The target, hydroxymyristoyl-ACP dehydratase from Bacteroidaceae (possibly one domain of it): MLLENFYKIIHIKEREDGKQEIEIELNPGHVLYQGHFPGQPVVPGVCTLQIIKESAEQIASQPLQYVQIASSKFLSAINPLETPLLQLFIRLEKTEEHLFKLQAEGICNGKEFIKLKAVLMASKYQ

The starting binder, a nanobody of 126 residues: QVQLQESGGGLVQAGGSLRLSCAASGNTSRILTMGWYRQAPGKERELVASILRGGTTDYADSVKGRFTISRDNAKNTVYLQMNSLKPEDTAVYYCAAGPSGYGRGGYLSESDVAYWGQGTQVTVSS

A model of the two together, with the target as the first chain:
Amino acid sequence: MLLENFYKIIHIKEREDGKQEIEIELNPGHVLYQGHFPGQPVVPGVCTLQIIKESAEQIASQPLQYVQIASSKFLSAINPLETPLLQLFIRLEKTEEHLFKLQAEGICNGKEFIKLKAVLMASKYQ
Amino acid sequence: QVQLQESGGGLVQAGGSLRLSCAASGNTSRILTMGWYRQAPGKERELVASILRGGTTDYADSVKGRFTISRDNAKNTVYLQMNSLKPEDTAVYYCAAGPSGYGRGGYLSESDVAYWGQGTQVTVSS
Repeated sequence: MLLENFYKIIHIKEREDGKQEIEIELNPGHVLYQGHFPGQPVVPGVCTLQIIKESAEQIASQPLQYVQIASSKFLSAINPLETPLLQLFIRLEKTEEHLFKLQAEGICNGKEFIKLKAVLMASKYQ
Repeated sequence: QVQLQESGGGLVQAGGSLRLSCAASGNTSRILTMGWYRQAPGKERELVASILRGGTTDYADSVKGRFTISRDNAKNTVYLQMNSLKPEDTAVYYCAAGPSGYGRGGYLSESDVAYWGQGTQVTVSS
């Protein structure tokens, strides 16, 4: 995991509609929050992108990398002290042998915090 | 309810090989990391190897280069290929499963283990 001691995945299951439901537990004591931001911890948006990619790697059972972000909407801030639990809803579709179309939505404390459309590539393809 | 069923233990001469298997049944949605612990008589139980659903592995230093962990996510099964076995490898081997661990990729700390197998004896004769 590239974000040391930042979060863990506690639940993964496939829904009937083909989306994967993933439950994330953040570590609210992570040292990053001392600097981001003192007195008011906020999960950085780039960290949510990394969590989504690493969740997609569990779905695909292989290392992946972003090759295109078609759209990203950061819709609300996450304070891990209010709740450390995130829910992700991920559709990951293989479009070619090495490429995946990603659609992801994230919910925290009843509020959507991200909508993401991206293309991922198998890391061993090059 | 989750059950872990080990197989493949037994008696083998030093320098020999064994392959352990562990299949998970029941609701496996909370199994992200699977692995093997072992306990020799009079010793503390120790992690041998673990593997995350996405393929990231962790090994005890004493088994690196000799043991290989792998998993088949479709069958919810983890395997431990044990080569170049030594008398020091003699122990009861326990299948273990739980969430993804904080900060160590495929590592599964003993305190995070949610499900244990019954154990299988491996005996390596000199």

The site combines a target strand, Tyr7 to Ile12, with the loop before it and a helix carrying Glu54, Glu57 and Gln58. Residues are numbered sequentially along each chain, without an antibody numbering scheme. All structures and outcomes here are computed predictions, and none has been measured in the lab.

All three of the nanobody's binding loops meet the target at the start. In CDR1, Ser29 and Arg30 hydrogen-bond to the strand, and Leu32 rests on target Ile9 and Ile12. In CDR2, Leu52, Arg53 and Gly54 gather around target Gln58. CDR3 brings Pro99, Ser100 and Tyr102 alongside the strand, while its Asp112 forms a salt bridge with target Lys8. Every mutation is made in the binder, on the running best.

## Mutant 1: position 105

What happens when Gly105 in CDR3 is changed to Ser?

Result: The mutant scores about level with the starting design, which remains the running best. Neither residue keeps a lasting contact with the target, so the added hydroxyl seems to have little to do. Elsewhere, binder Arg30 loses its hydrogen bond to the backbone of target Ile10.

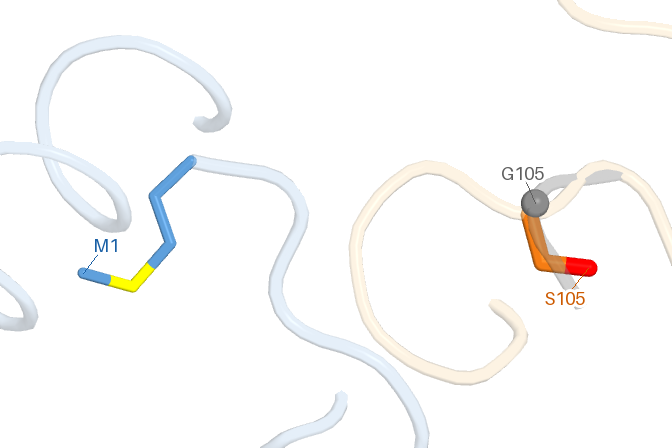
Gly105 to Ser near target Met1, with the old residue in gray, the new side chain in orange and the target in blue. The close-ups each come from a single predicted structure, whose polar contacts are dashed; the discussion ignores those that don't recur across predictions.

## Mutant 2: position 32

How does Leu32 to Trp in CDR1 fare?

Result: It scores far below the running best. Leucine sits against target Ile9 and Ile12, a good match of aliphatic side chains, whereas the tryptophan mutant cannot be placed reliably on the target. The double ring is also hydrophobic, but may be too bulky here.

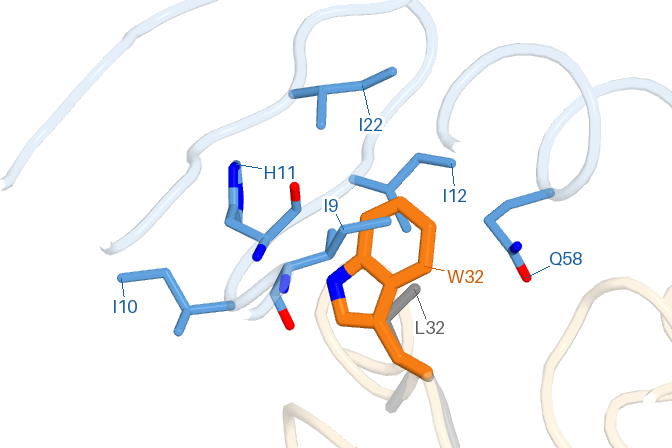
Leu32 to Trp, overlaid on the earlier pose, with target Ile9, Ile12 and Gln58.

## Mutant 3: positions 29 and 53

What about Ser29 to Arg in CDR1 together with Arg53 to Ile in CDR2?

Result: The pair scores far below the running best, and its binding pose is uncertain. Before the change, Ser29 hydrogen-bonds to target His11 and Ile12, while Arg53 lies against Ile12 and Gln58 and bonds to the Gln58 backbone. An isoleucine side chain cannot hydrogen-bond, and arginine may crowd position 29. Either mutation could be responsible.

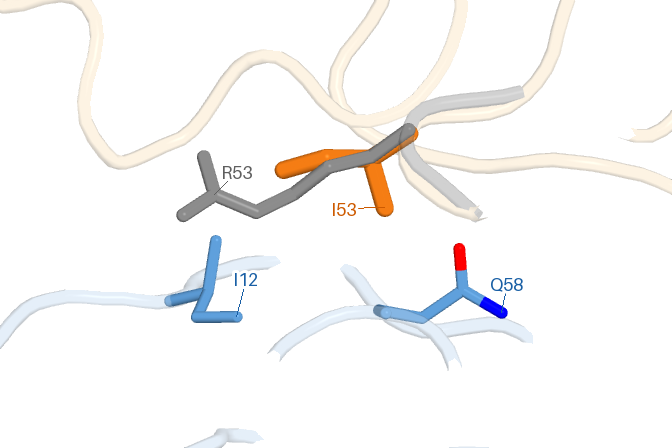
Arg53 to Ile, overlaid on the earlier pose, with target Ile12 and Gln58.

## Mutant 4: position 32

What does Leu32 to Glu do?

Result: This mutant also scores far below the running best, with no dependable pose. Putting a charge against target Ile9 and Ile12 probably strips water from it without offering a polar partner. Together with the tryptophan result, this suggests a preference for a medium-sized hydrophobic residue.

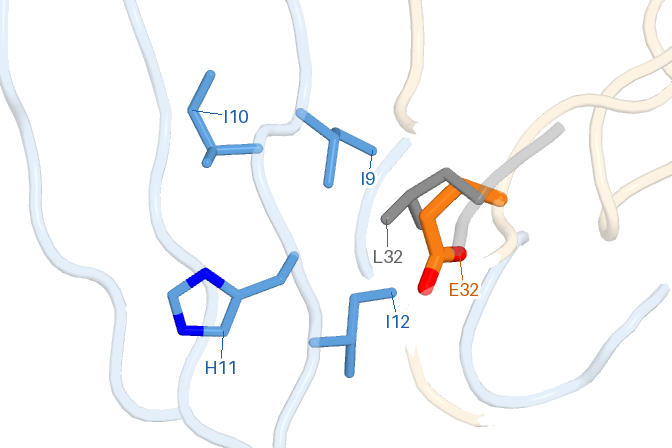
Leu32 to Glu beside the target stretch from Ile9 to Ile12.

## Mutant 5: position 54

How does CDR2 respond to Gly54 to Leu?

Result: Leucine scores far below glycine. The Gly54 backbone hydrogen-bonds to target Gln58, and after the mutation no clear binding arrangement emerges. Glycine permits close approaches and backbone angles that other residues resist, and either property could matter here.

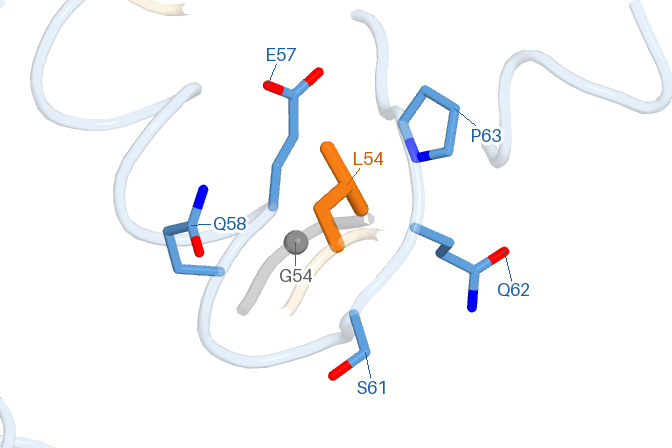
Gly54 to Leu with target Glu57, Gln58 and Ser61.

## Mutant 6: positions 54 and 102

What comes of pairing Gly54 to Asn with Tyr102 to Ile in CDR3?

Result: Together they score far below the running best and leave the pose unresolved. The pair replaces both the glycine bonded to target Gln58 and an aromatic ring touching target Asn5, Tyr7, Lys8 and Asn27. This mutant cannot separate the two effects.

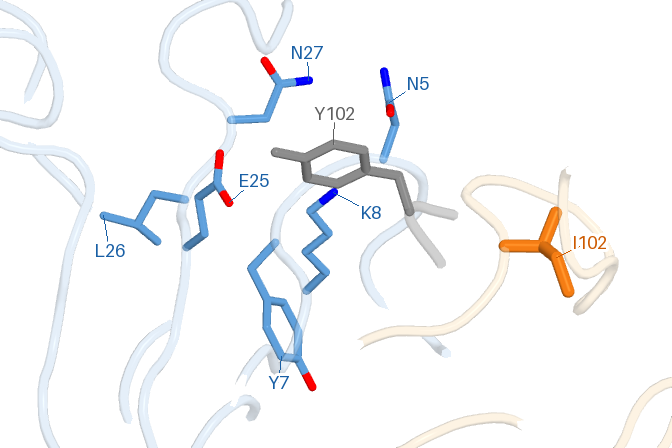
Tyr102 to Ile, overlaid on the earlier pose, with target Asn5, Tyr7, Lys8 and Asn27.

## Mutant 7: positions 99 and 105

How do Pro99 to Glu and Gly105 to Ser fare together in CDR3?

Result: The pair scores above the running best, and both mutations are carried forward. The nanobody shifts on the target. Where Pro99 rests on target Ile10, Glu99 only grazes Ile10 and His11, and Ser105 now reaches target Glu4. Binder Leu32, Asn73 and Ser100 gain contact with target Gln58, Ser61 and Ile10 respectively, while Ser29 and Arg30 lose their hydrogen bonds to the strand.

Since Ser105 alone makes little difference, the gain seems to need the change at 99, alone or in combination. Removing the rigid proline may let the loop settle differently.

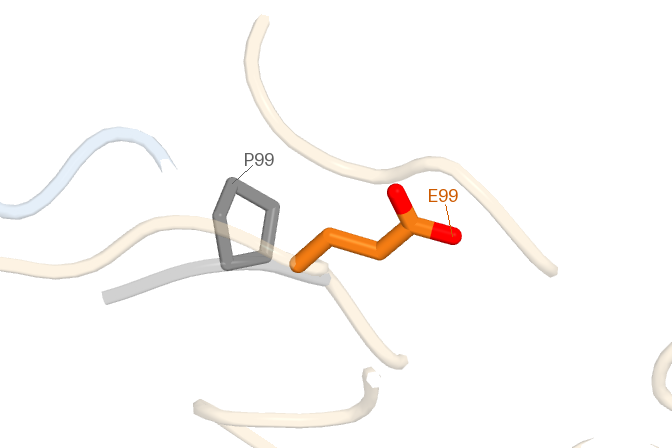
Pro99 to Glu, with the old binder overlaid on the new pose and no target residue near enough to draw.

## Mutant 8: position 102

What does Tyr102 to Ile do by itself?

Result: It scores below the new running best. In the shifted pose, tyrosine lies against target Lys8, whereas isoleucine only brushes Asn5, Tyr7 and Lys8. A flat ring probably covers the lysine's long carbon chain better. New contacts from binder Gly103 to target Tyr7 and from binder Arg104 to target Glu54 do not make up the difference.

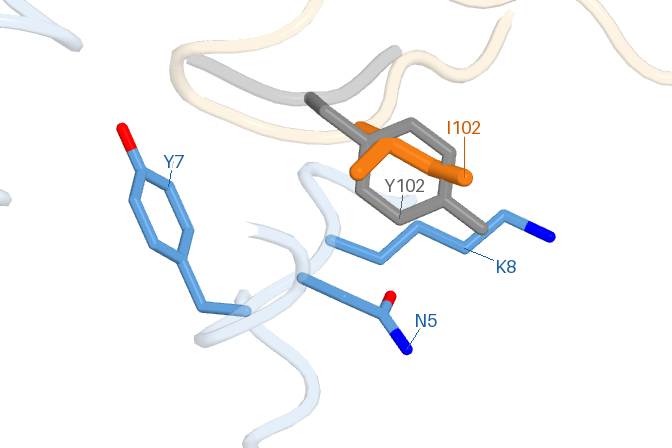
Tyr102 to Ile with target Asn5, Tyr7 and Lys8.

## Mutant 9: position 104

What is the effect of Arg104 to Ser in CDR3?

Result: Serine scores above arginine, and this mutant becomes the running best. Arg104 leans on target Leu2, while Ser104 makes only faint contact with Leu3, Tyr7 and Glu54. These contacts do not explain the gain, though a short side chain may be easier to accommodate.

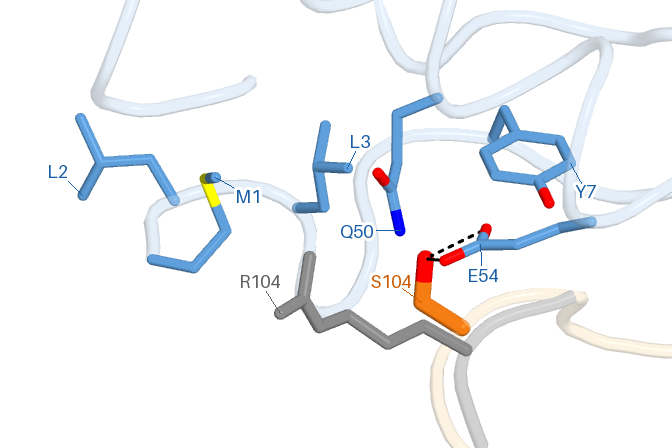
Arg104 to Ser with target Leu2, Leu3, Tyr7 and Glu54.

## Mutant 10: position 100

How does Ser100 to Phe in CDR3 turn out?

Result: The mutant scores far below the running best. Both residues touch target Lys8 and Ile10, so the ring finds no new partner, and binder Leu32 loses contact with target Gln58. The extra bulk may disturb how the nanobody sits.

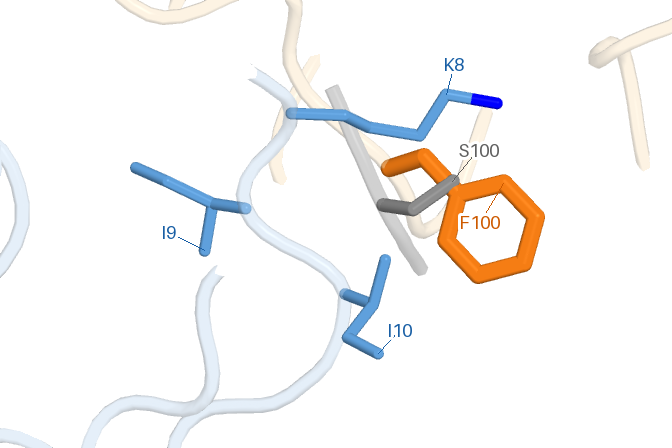
Ser100 to Phe with target Lys8, Ile9 and Ile10.

## Mutant 11: positions 54 and 101

What happens with Gly54 to Arg plus Gly101 to Lys in CDR3?

Result: This combination scores far below the running best and has no trustworthy pose. Both glycines hydrogen-bond through their backbones, Gly54 to target Gln58 and Gly101 to the backbone of target Ile9. Long, charged side chains could obstruct either approach.

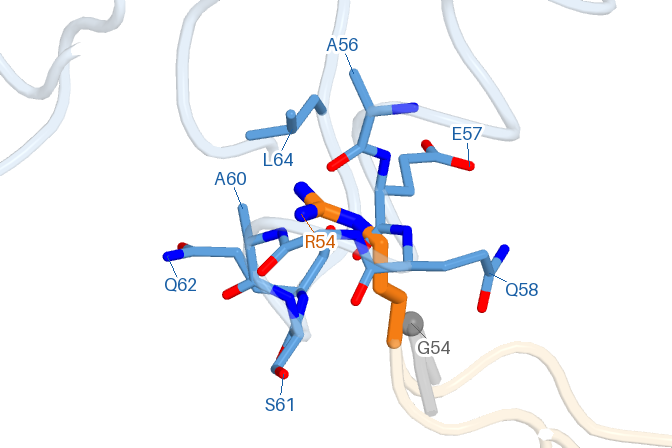
Gly54 to Arg, overlaid on the earlier pose, with target Glu57, Gln58 and Ser61.

## Mutant 12: position 104

Where does Ser104 to Asp leave the design?

Result: It scores above the running best, and Asp104 is kept. In place of serine's glancing contacts, aspartate nestles against target Glu4, Asn5, Phe6 and Tyr7 and hydrogen-bonds to the backbones of Asn5 and Phe6. A short carboxylate is well suited to accepting bonds from backbone NH groups, which plausibly explains the gain. Target Tyr7 also picks up contact with binder Tyr102 and hydrogen bonds from the backbone of binder Gly103.

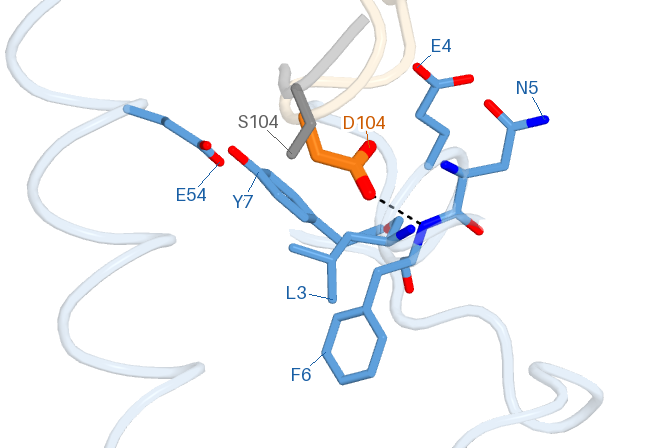
Ser104 to Asp with target Glu4, Asn5, Phe6 and Tyr7.

## Mutant 13: position 54

What does Gly54 to Ile bring?

Result: Isoleucine scores far below glycine. It touches target Glu57, Gln58, Ser61 and Gln62, but the backbone hydrogen bond to Gln58 disappears. Over in CDR3, Tyr102 loses contact with target Asn5, and Gly103 loses its bonds to target Tyr7. Making room at the helix appears to compromise the fit along the strand.

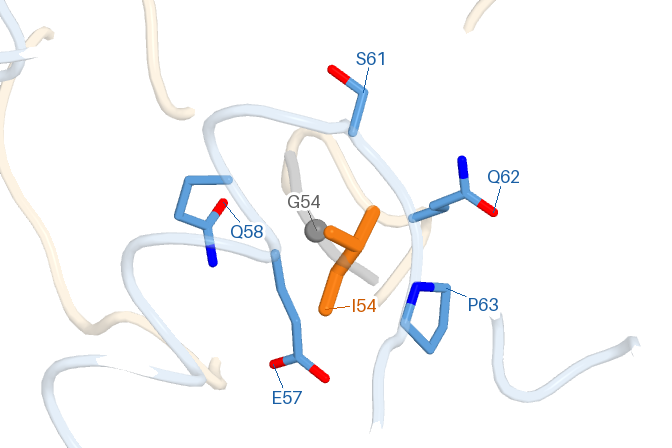
Gly54 to Ile with target Glu57, Gln58, Ser61 and Gln62.

## Mutant 14: position 54

How does Gly54 to Arg fare alone?

Result: It scores far below the running best. Arginine keeps the backbone bond to target Gln58, lies along the helix and forms a salt bridge with target Glu57. Binder Arg53 and Gly103 also gain contacts with Gln58. However, binder Leu52 leaves Gln58, Arg53 leaves target Ser61, and Gly103 loses its backbone pairing with target Tyr7. The rearrangement seems to cost more than the salt bridge returns.

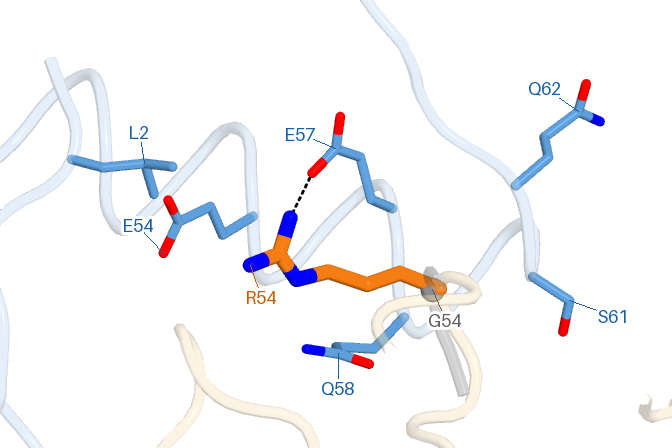
Gly54 to Arg with target Glu54, Glu57 and Gln58.

## Mutant 15: position 101

What follows from Gly101 to Tyr?

Result: Tyrosine scores far below glycine, and the nanobody's placement becomes uncertain. Gly101 pairs with target Ile9 backbone to backbone, a close approach that probably leaves no room for a ring.

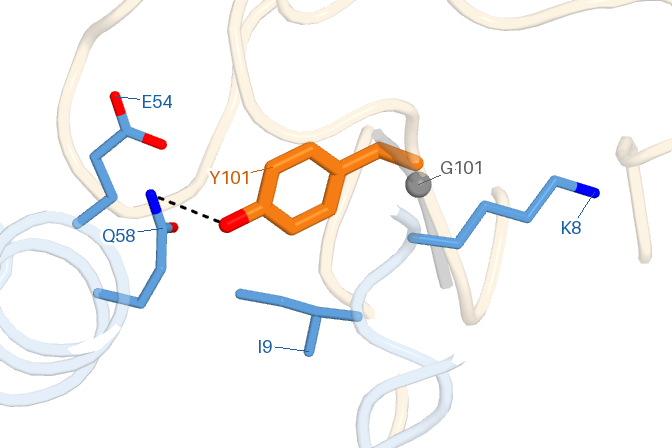
Gly101 to Tyr with target Lys8, Ile9, Glu54 and Gln58.

## Mutant 16: positions 101 and 102

What about Gly101 to Asn alongside Tyr102 to Asn?

Result: The double mutant scores far below the running best, without a reliable pose. It adds a side chain where glycine meets target Ile9 and removes the ring lying on target Asn5, Tyr7 and Lys8. Both changes may contribute, but neither is tested alone.

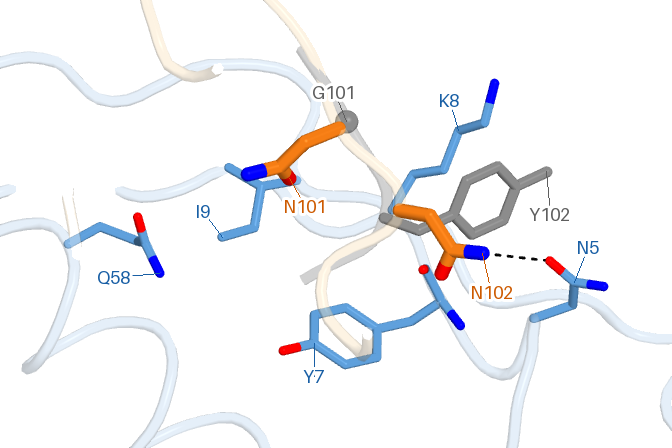
Gly101 to Asn and Tyr102 to Asn with target Asn5, Tyr7, Lys8 and Ile9.

## Mutant 17: position 101

How does Gly101 to Leu compare?

Result: Leucine, too, scores far below the running best, and no convincing pose replaces the one pairing Gly101 with target Ile9. Aromatic and aliphatic replacements fare alike, suggesting a constraint of space or backbone shape.

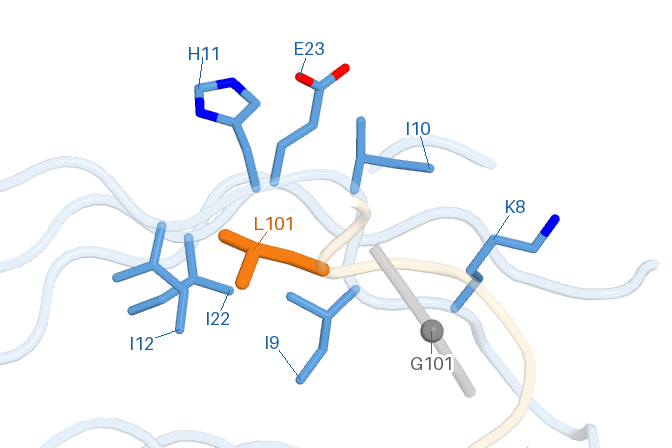
Gly101 to Leu, overlaid on the earlier pose, with the target stretch from Lys8 to Ile12.

## The final design

The overall best is mutant 12, which differs from the start by Pro99 to Glu, Arg104 to Asp and Gly105 to Ser. It scores far above the starting design, and its interface is predicted with confidence.

Its sequence: QVQLQESGGGLVQAGGSLRLSCAASGNTSRILTMGWYRQAPGKERELVASILRGGTTDYADSVKGRFTISRDNAKNTVYLQMNSLKPEDTAVYYCAAGESGYGDSGYLSESDVAYWGQGTQVTVSS

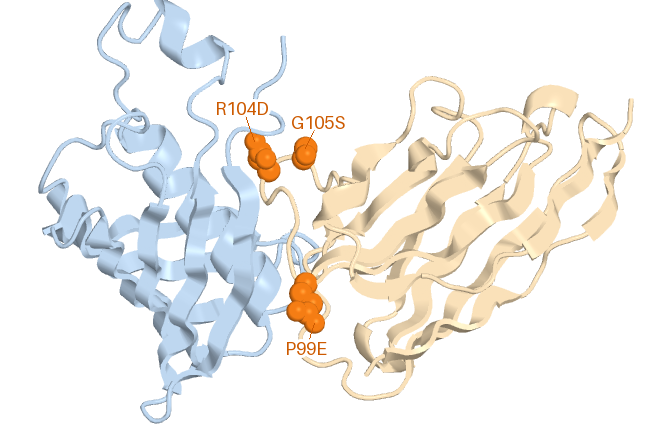
The final complex, with the target in pale blue, the binder in pale orange and the side chains that differ from the start as orange spheres.

## What this target wants

The predictions favor a CDR3 that runs close along the target strand and its preceding loop. Binder Gly101 and Gly103 pair with the backbones of target Ile9 and Tyr7, and the aromatic Tyr102 covers Asn5, Tyr7 and Lys8. At binder position 104, aspartate is preferred to serine or arginine, apparently because it bonds to the loop's backbone. A small Ser100 fits against target Ile10, and Asp112 balances the charge of target Lys8. Glu99 and Ser105 are supported as a pair, with Ser105 ending up hydrogen-bonded to target Asn5.

Toward the helix, the favored design keeps a medium-sized hydrophobic Leu32 against target Ile9 and Gln58, with Leu52, Arg53 and Gly54 also engaging Gln58.

The predictions argue against bulk or negative charge at binder position 32, a large ring at 100 and losing the ring at 102. Most consistently, they favor keeping glycine at 54 and 101: every mutant that replaces either scores far below the running best, even when the new side chain makes contacts of its own.